# Fitting a Nanobody to a GSKIP Domain

How can one binder cover greasy side chains while accommodating the charges around them? Burying nonpolar surface is usually favorable, but taking water from a charged group is costly unless a partner replaces it. A largely helical site on a GSKIP domain-containing protein from Pancrustacea poses this problem, mixing leucines and aromatic rings with acidic and basic residues.

Target sequence: MSCEEEKVLCKEQWRSEANAVIQDVSSGLLSAAVSEVLEITDGGIYINVSTLEGNKYCIELSPNGFAIVGNGFDVRDLKEKQYFETPYSLLDSLSPMYRENFYKQLSSKLEEVQKQRD

Starting nanobody: QVQLVESGGGLVQAGGSLRLSCAASERTSSILLSGWFRQAPGKEREFVAAISWSGGWIDYADSVKGRFTISRDNNKNTISLQMNSLKPEDTAVYYCAAAVLVRRGFRYGLDPHWGQGTQVTVSS

The two are predicted to dock like this:
Amino acid sequence: MSCEEEKVLCKEQWRSEANAVIQDVSSGLLSAAVSEVLEITDGGIYINVSTLEGNKYCIELSPNGFAIVGNGFDVRDLKEKQYFETPYSLLDSLSPMYRENFYKQLSSKLEEVQKQRD
Amino acid sequence: QVQLVESGGGLVQAGGSLRLSCAASERTSSILLSGWFRQAPGKEREFVAAISWSGGWIDYADSVKGRFTISRDNNKNTISLQMNSLKPEDTAVYYCAAAVLVRRGFRYGLDPHWGQGTQVTVSS
């Protein structure tokens, strides 16, 4: 079912999905929050992130995936978009510190799961 | 479903070398991180080394730095652990592990997979 057919549900769905993404990635960032300036549409939502390096980006979450749309909060100043299937691959491309934090946490979670199985 | 199969374990004299390999059943970029853990008798399983899918992130336990090297061959869908200058303290069952990305709608989950282990015994 497309979001265009159920307008109110599509906005709530985008907000919910964006909040889930933010929760998943926030430990590797200085900040992540849904844009209060750029409108949520049936075509997607915008998330502002500040990396541990101090760089700021605006990210579009849409049916096409994740794309960097601006080199700053609340801006869509990039003319060409590269889409990533996951927020992890997008942030991995942008932030060496995110990459380090993410893989250290992932490695630690593998160790924890194995101990619980034993 | 990803299955992991280790090989290369065995008995080796102190100061010697062994190379462990771990083959994954699927050639896929959905494996985000692969690595090795080990467990000696009477001890907890401990981290040894890990490598990301791209090879851009590698980490080692302090006890093996400079002696062990993890590598990845994406064409054969394997990771390897080259173990040099082996010590009796390296004696353990070595386990291959992978974190696999699983898609559910717009969200992704991370699914841990483990091999059955391969014994490495280092005699003095």

All structures and effects on binding here are computed estimates, not measurements. Residues are numbered sequentially along each chain, not by an antibody scheme. Each mutant is built on and compared with the template, the best design so far.

## 1. S52Y

Problem: Does S52Y, in the binder's CDR2 loop, raise, lower or preserve predicted binding?

Solution: It lowers it. Binder Ser52 rests against target Tyr103, and with tyrosine the complex cannot be modelled reliably. A ring probably needs more room than this spot offers, so serine stays.

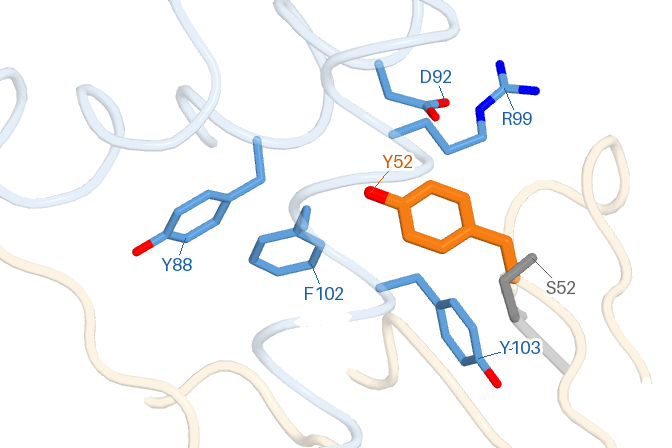
S52Y near target Asp92, Arg99 and Tyr103, with the old side chain gray, the new one orange and target residues blue. Throughout, dashed lines are the polar contacts of just the one model drawn; the discussion ignores those that don't recur across predictions.

## 2. G56F

Problem: Is G56F, in CDR2, expected to make a better or a worse binder?

Solution: Neither; it stays comparable. Phenylalanine leans on target Arg99, which glycine only grazes. However, binder Phe37 and Trp114 lose contact with target Leu110, and binder Trp57 loses its packing against target Glu100. Gains and losses may cancel, and the template is unchanged.

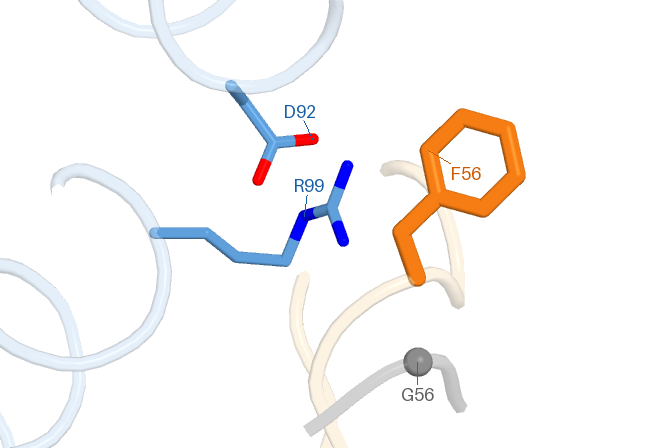
G56F beside target Asp92 and Arg99.

## 3. L32N and L33I

Problem: How does predicted affinity change with L32N and L33I in CDR1?

Solution: It falls. In the template, binder Leu32 meets target Phe102, while binder Leu33 covers target Tyr103, Leu106 and Ser107. The mutant has no dependable placement and is dropped. A polar amide or an altered branch point could disturb this greasy patch, but their effects are not separated.

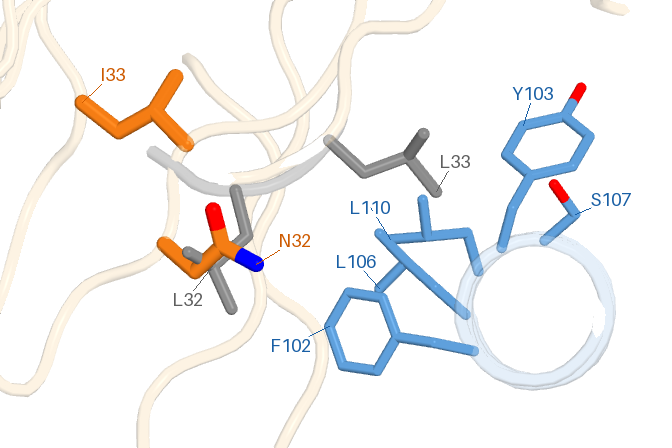
L32N and L33I with target Phe102, Tyr103, Leu106, Ser107 and Leu110.

## 4. G56N

Problem: Does G56N strengthen, weaken or preserve modelled binding?

Solution: It strengthens it. Asparagine lies against target Arg99, as phenylalanine does, but also hydrogen-bonds to target Asp92. An amide seems better suited than a ring to these charged neighbors. G56N enters the template.

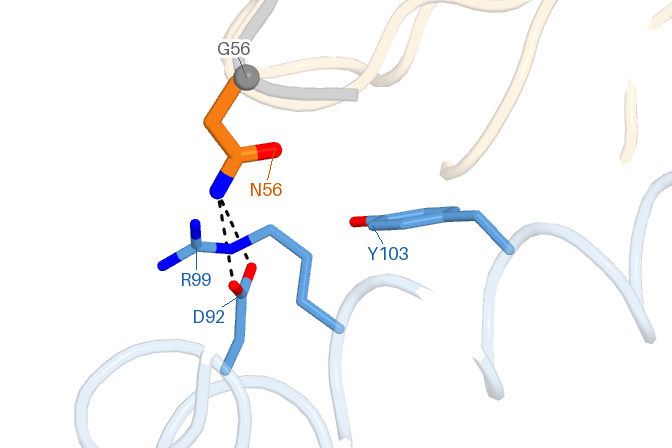
G56N among target Asp92, Arg99 and Tyr103.

## 5. D59Y

Problem: Would you expect a better or a worse binder from D59Y in CDR2?

Solution: A far worse one, by prediction. Binder Asp59 forms a salt bridge with target Lys104. Tyrosine removes the charge and adds bulk, either of which may explain why no convincing complex emerges. Aspartate stays.

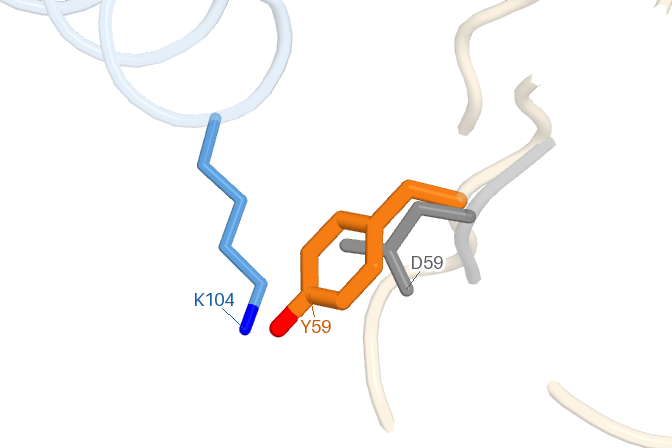
D59Y next to target Lys104.

## 6. L32G, Y108W and P112I

Problem: What happens to predicted affinity when L32G joins the CDR3 mutations Y108W and P112I?

Solution: It holds steady. Glycine gives up target Phe102. Tryptophan keeps target Thr86 and Tyr88 but loses Pro87 and the hydrogen bond to the Glu85 backbone, while binder Phe106 leaves target Trp14 and Leu61. Isoleucine may compensate by pressing on target Leu110 and Val113, which proline only skims. None is kept.

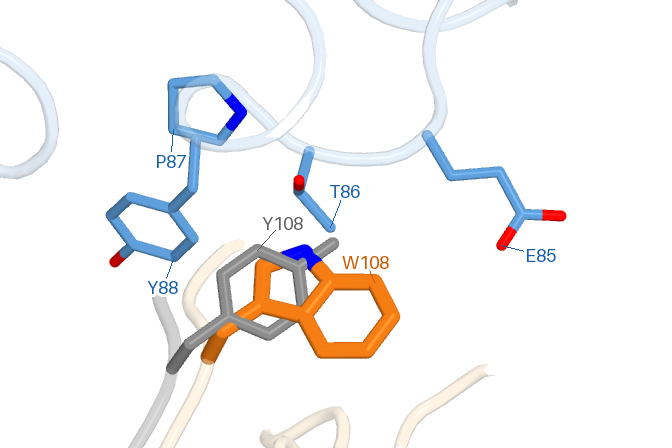
Y108W with target Glu85, Thr86, Pro87 and Tyr88.

## 7. W57Q

Problem: Does W57Q, in CDR2, raise, lower or preserve computed binding?

Solution: It lowers it sharply. Binder Trp57 spreads across target Arg99, Glu100, Tyr103 and Lys104, and hydrogen-bonds to Glu100. Glutamine can also donate a hydrogen bond, but presumably cannot replace that broad ring. The mutant's position on the target is uncertain, and tryptophan stays.

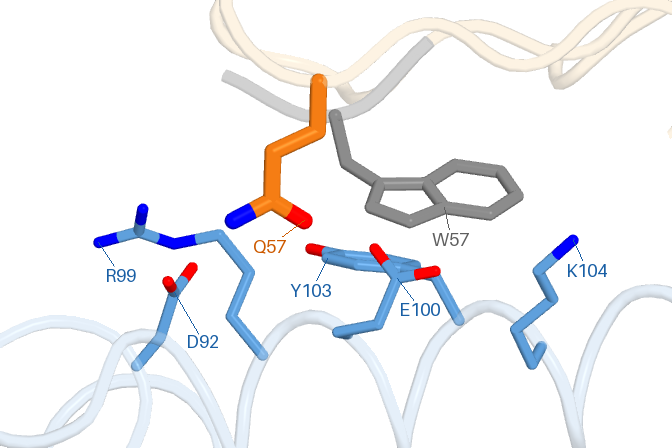
W57Q superimposed on the template's pose, with target Arg99, Glu100, Tyr103 and Lys104.

## 8. S52L

Problem: Does S52L make a better or a worse predicted binder?

Solution: A much worse one. Like tyrosine, leucine yields no trustworthy complex. Since aromatic and aliphatic replacements both do poorly, limited space beside target Tyr103 is the likely cause. Serine remains.

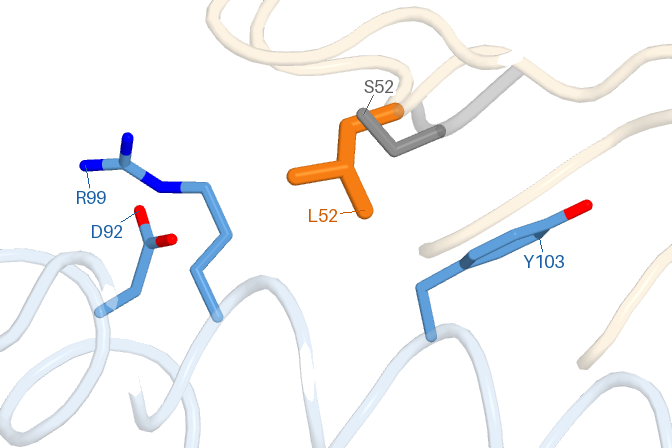
S52L near target Asp92, Arg99 and Tyr103.

## 9. S54N

Problem: How does predicted affinity respond to S54N in CDR2?

Solution: It stays level. Binder Ser54 has no lasting partner on the target, whereas asparagine hydrogen-bonds to target Asp92. That bond may merely repay the cost of displacing water. The template stands.

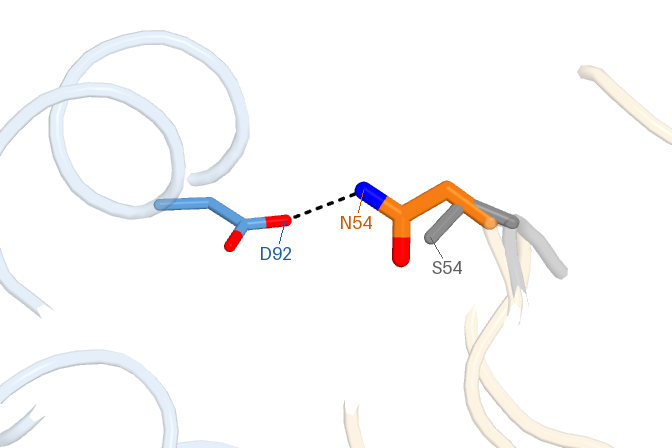
S54N beside target Asp92.

## 10. L32Y

Problem: Is L32Y predicted to raise, lower or preserve binding?

Solution: To preserve it. Tyrosine keeps target Phe102 but trades contact with target Leu106 for a hydrogen bond to target Thr86. Binder Arg103 also gains a salt bridge with target Glu85. The exchange appears even, and leucine stays.

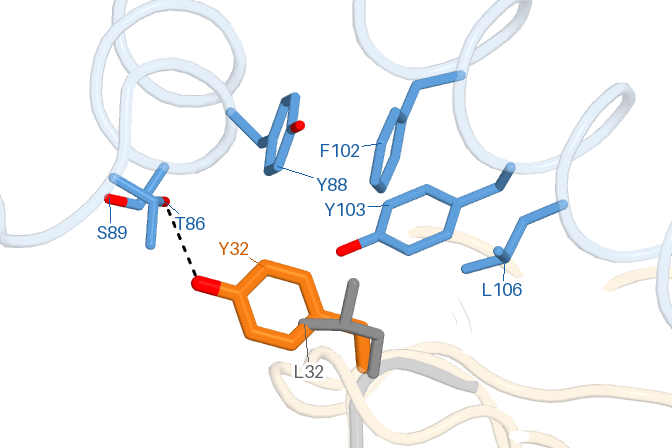
L32Y among target Thr86, Tyr88, Phe102 and Leu106.

## 11. D59S and Y108T

Problem: Are D59S and Y108T together expected to make a better or a worse binder?

Solution: A worse one, as modelled. Serine loses the salt bridge to target Lys104. Threonine touches and hydrogen-bonds to target Tyr88 but no longer reaches target Glu85, Thr86 or Pro87. Either loss could matter, and neither mutation is kept.

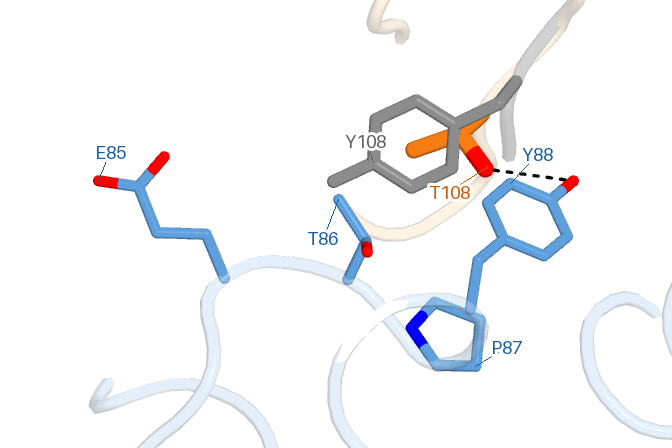
Y108T with target Glu85, Thr86, Pro87 and Tyr88.

## 12. Y108F

Problem: What change in predicted affinity results from Y108F?

Solution: Predicted affinity rises. The hydrogen bond to the backbone of target Glu85 disappears, yet the ring keeps target Thr86, Pro87 and Tyr88 and now meets Phe66. Without a hydroxyl to satisfy, it may settle better into this nonpolar niche than tyrosine or the bulkier tryptophan. Y108F joins the template.

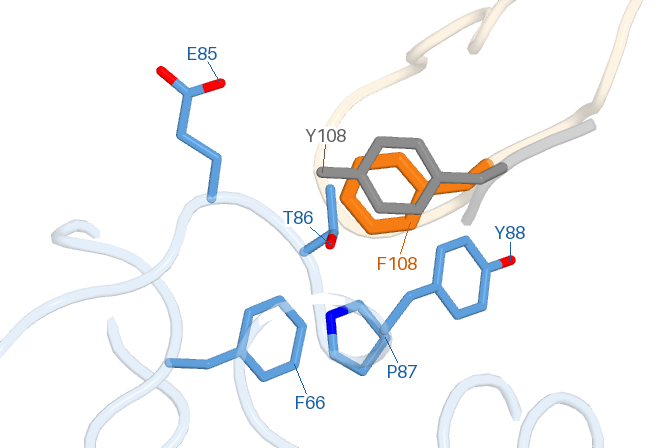
Y108F with target Phe66, Glu85, Thr86, Pro87 and Tyr88.

## 13. A99V and L101V

Problem: Do A99V and L101V, in CDR3, raise, lower or preserve predicted binding?

Solution: They raise it. Binder Val99 offers more hydrocarbon than alanine to the same target residues, Leu106 and Leu110, while binder Val101 draws back from target Tyr88. Binder Leu32 gains contact with target Leu106, and binder Ala97 with target Leu110.

Closer packing plausibly outweighs the electrostatic costs: binder Glu44 loses a salt bridge to target Lys115, and binder Arg45 approaches the like-charged target Arg117. Both mutations are carried forward, though neither can be credited alone.

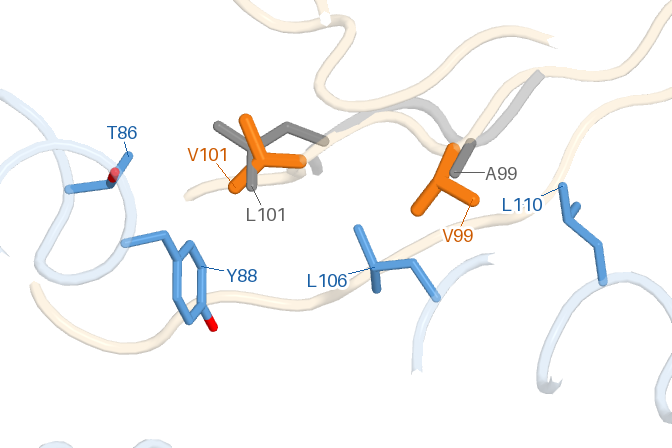
A99V and L101V with target Thr86, Tyr88, Leu106 and Leu110.

## 14. L33F, D59L and F106W

Problem: Is the binder expected to be better or worse with L33F, D59L and the CDR3 mutation F106W?

Solution: Worse. Binder Phe33 adds target Leu110, and binder Trp106 exchanges target Leu9 for Glu17, Gly65 and Phe66. Binder Glu44 regains target Lys115. However, binder Leu59 cannot pair with target Lys104, and binder Pro112 leaves target Val113. The missing aspartate is a reasonable suspect, though not isolated here. The template stands.

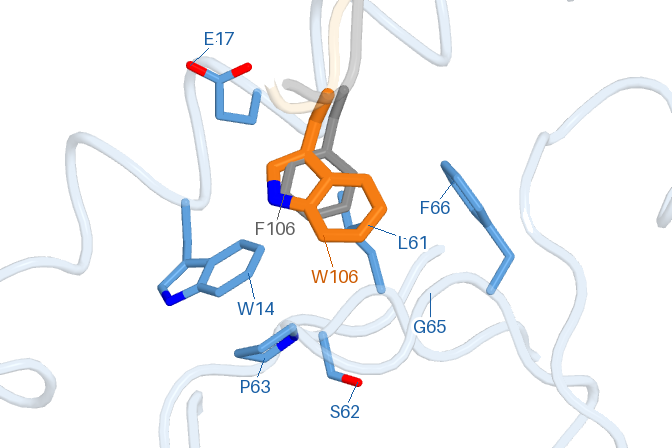
F106W among target Trp14, Glu17, Leu61, Pro63 and Phe66.

## 15. L33I, V101T and P112L

Problem: How does predicted affinity change with L33I, V101T and P112L?

Solution: It falls steeply, and the contacts do not explain why. Binder Ile33 keeps leucine's partners, binder Thr101 meets target Tyr88, and binder Leu112 adds target Leu110. The binder's own Leu110 does lose target Tyr88. L33I also appears in mutant 3, which makes it suspect without proving it responsible. All are discarded.

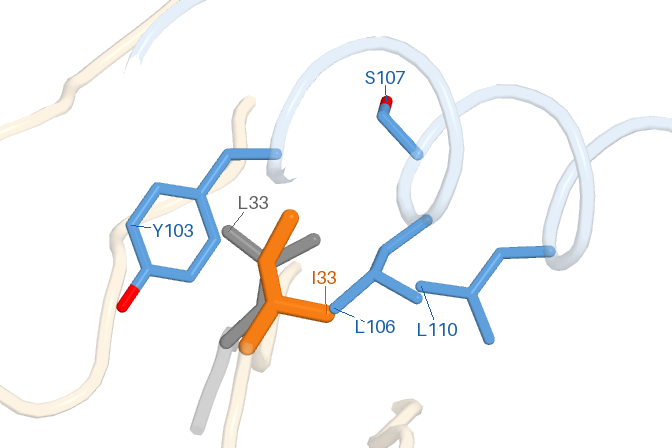
L33I with target Tyr103, Leu106, Ser107 and Leu110.

## 16. W53Q, S54N and V102R

Problem: Do W53Q and S54N in CDR2, with V102R in CDR3, raise, lower or preserve predicted binding?

Solution: They raise it, for reasons the contacts leave unclear. Binder positions 53 and 102 have no stable target partner before or after, binder Asn54 only brushes target Asp92, and binder Arg107 loses packing against target Glu17. S54N alone is neutral on an earlier template, so replacing the unengaged hydrophobic residues may contribute. All three are kept.

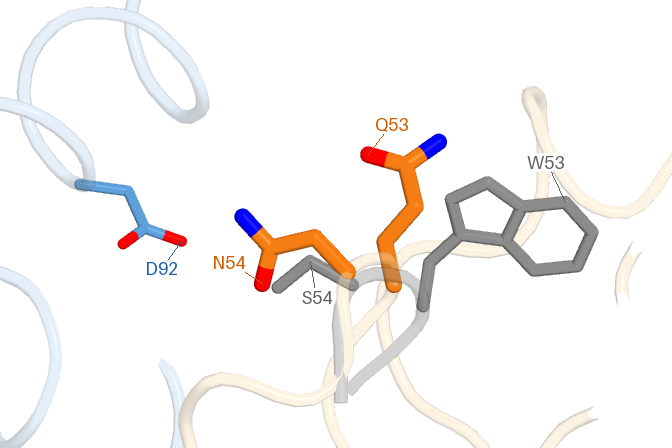
S54N and W53Q with target Asp92.

## The design and its target

Mutant 16 is the best overall and is predicted to bind far better than the starting nanobody. It carries W53Q, S54N, G56N, A99V, L101V, V102R and Y108F.

Final sequence: QVQLVESGGGLVQAGGSLRLSCAASERTSSILLSGWFRQAPGKEREFVAAISQNGNWIDYADSVKGRFTISRDNNKNTISLQMNSLKPEDTAVYYCAAVVVRRRGFRFGLDPHWGQGTQVTVSS

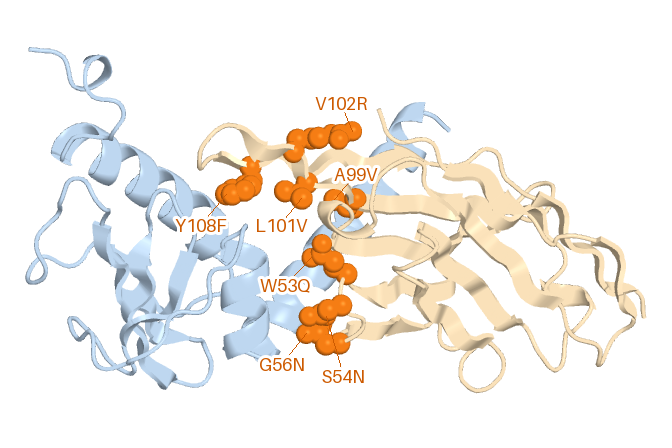
The final complex, with the target pale blue, the binder pale orange and side chains that differ from the start as orange spheres.

The predictions favor a nonpolar cover for the target helix bearing Phe102, Tyr103, Leu106 and Leu110, supplied by binder Leu32, Leu33 and Val99 with framework Phe37 and Trp114. Binder position 32 tolerates tyrosine, whereas every combination that alters position 33 fares worse. In CDR3, binder Phe106 lies against target Trp14 and its neighbors, and phenylalanine is the preferred residue tried at binder position 108.

In the binder's CDR2, the predictions favor a small serine at 52, a hydrogen-bonding asparagine at 56, a broad tryptophan at 57 and an aspartate at 59 facing target Lys104. They argue against enlarging position 52, removing the ring at 57, neutralizing 59, or assuming that an added contact raises predicted affinity.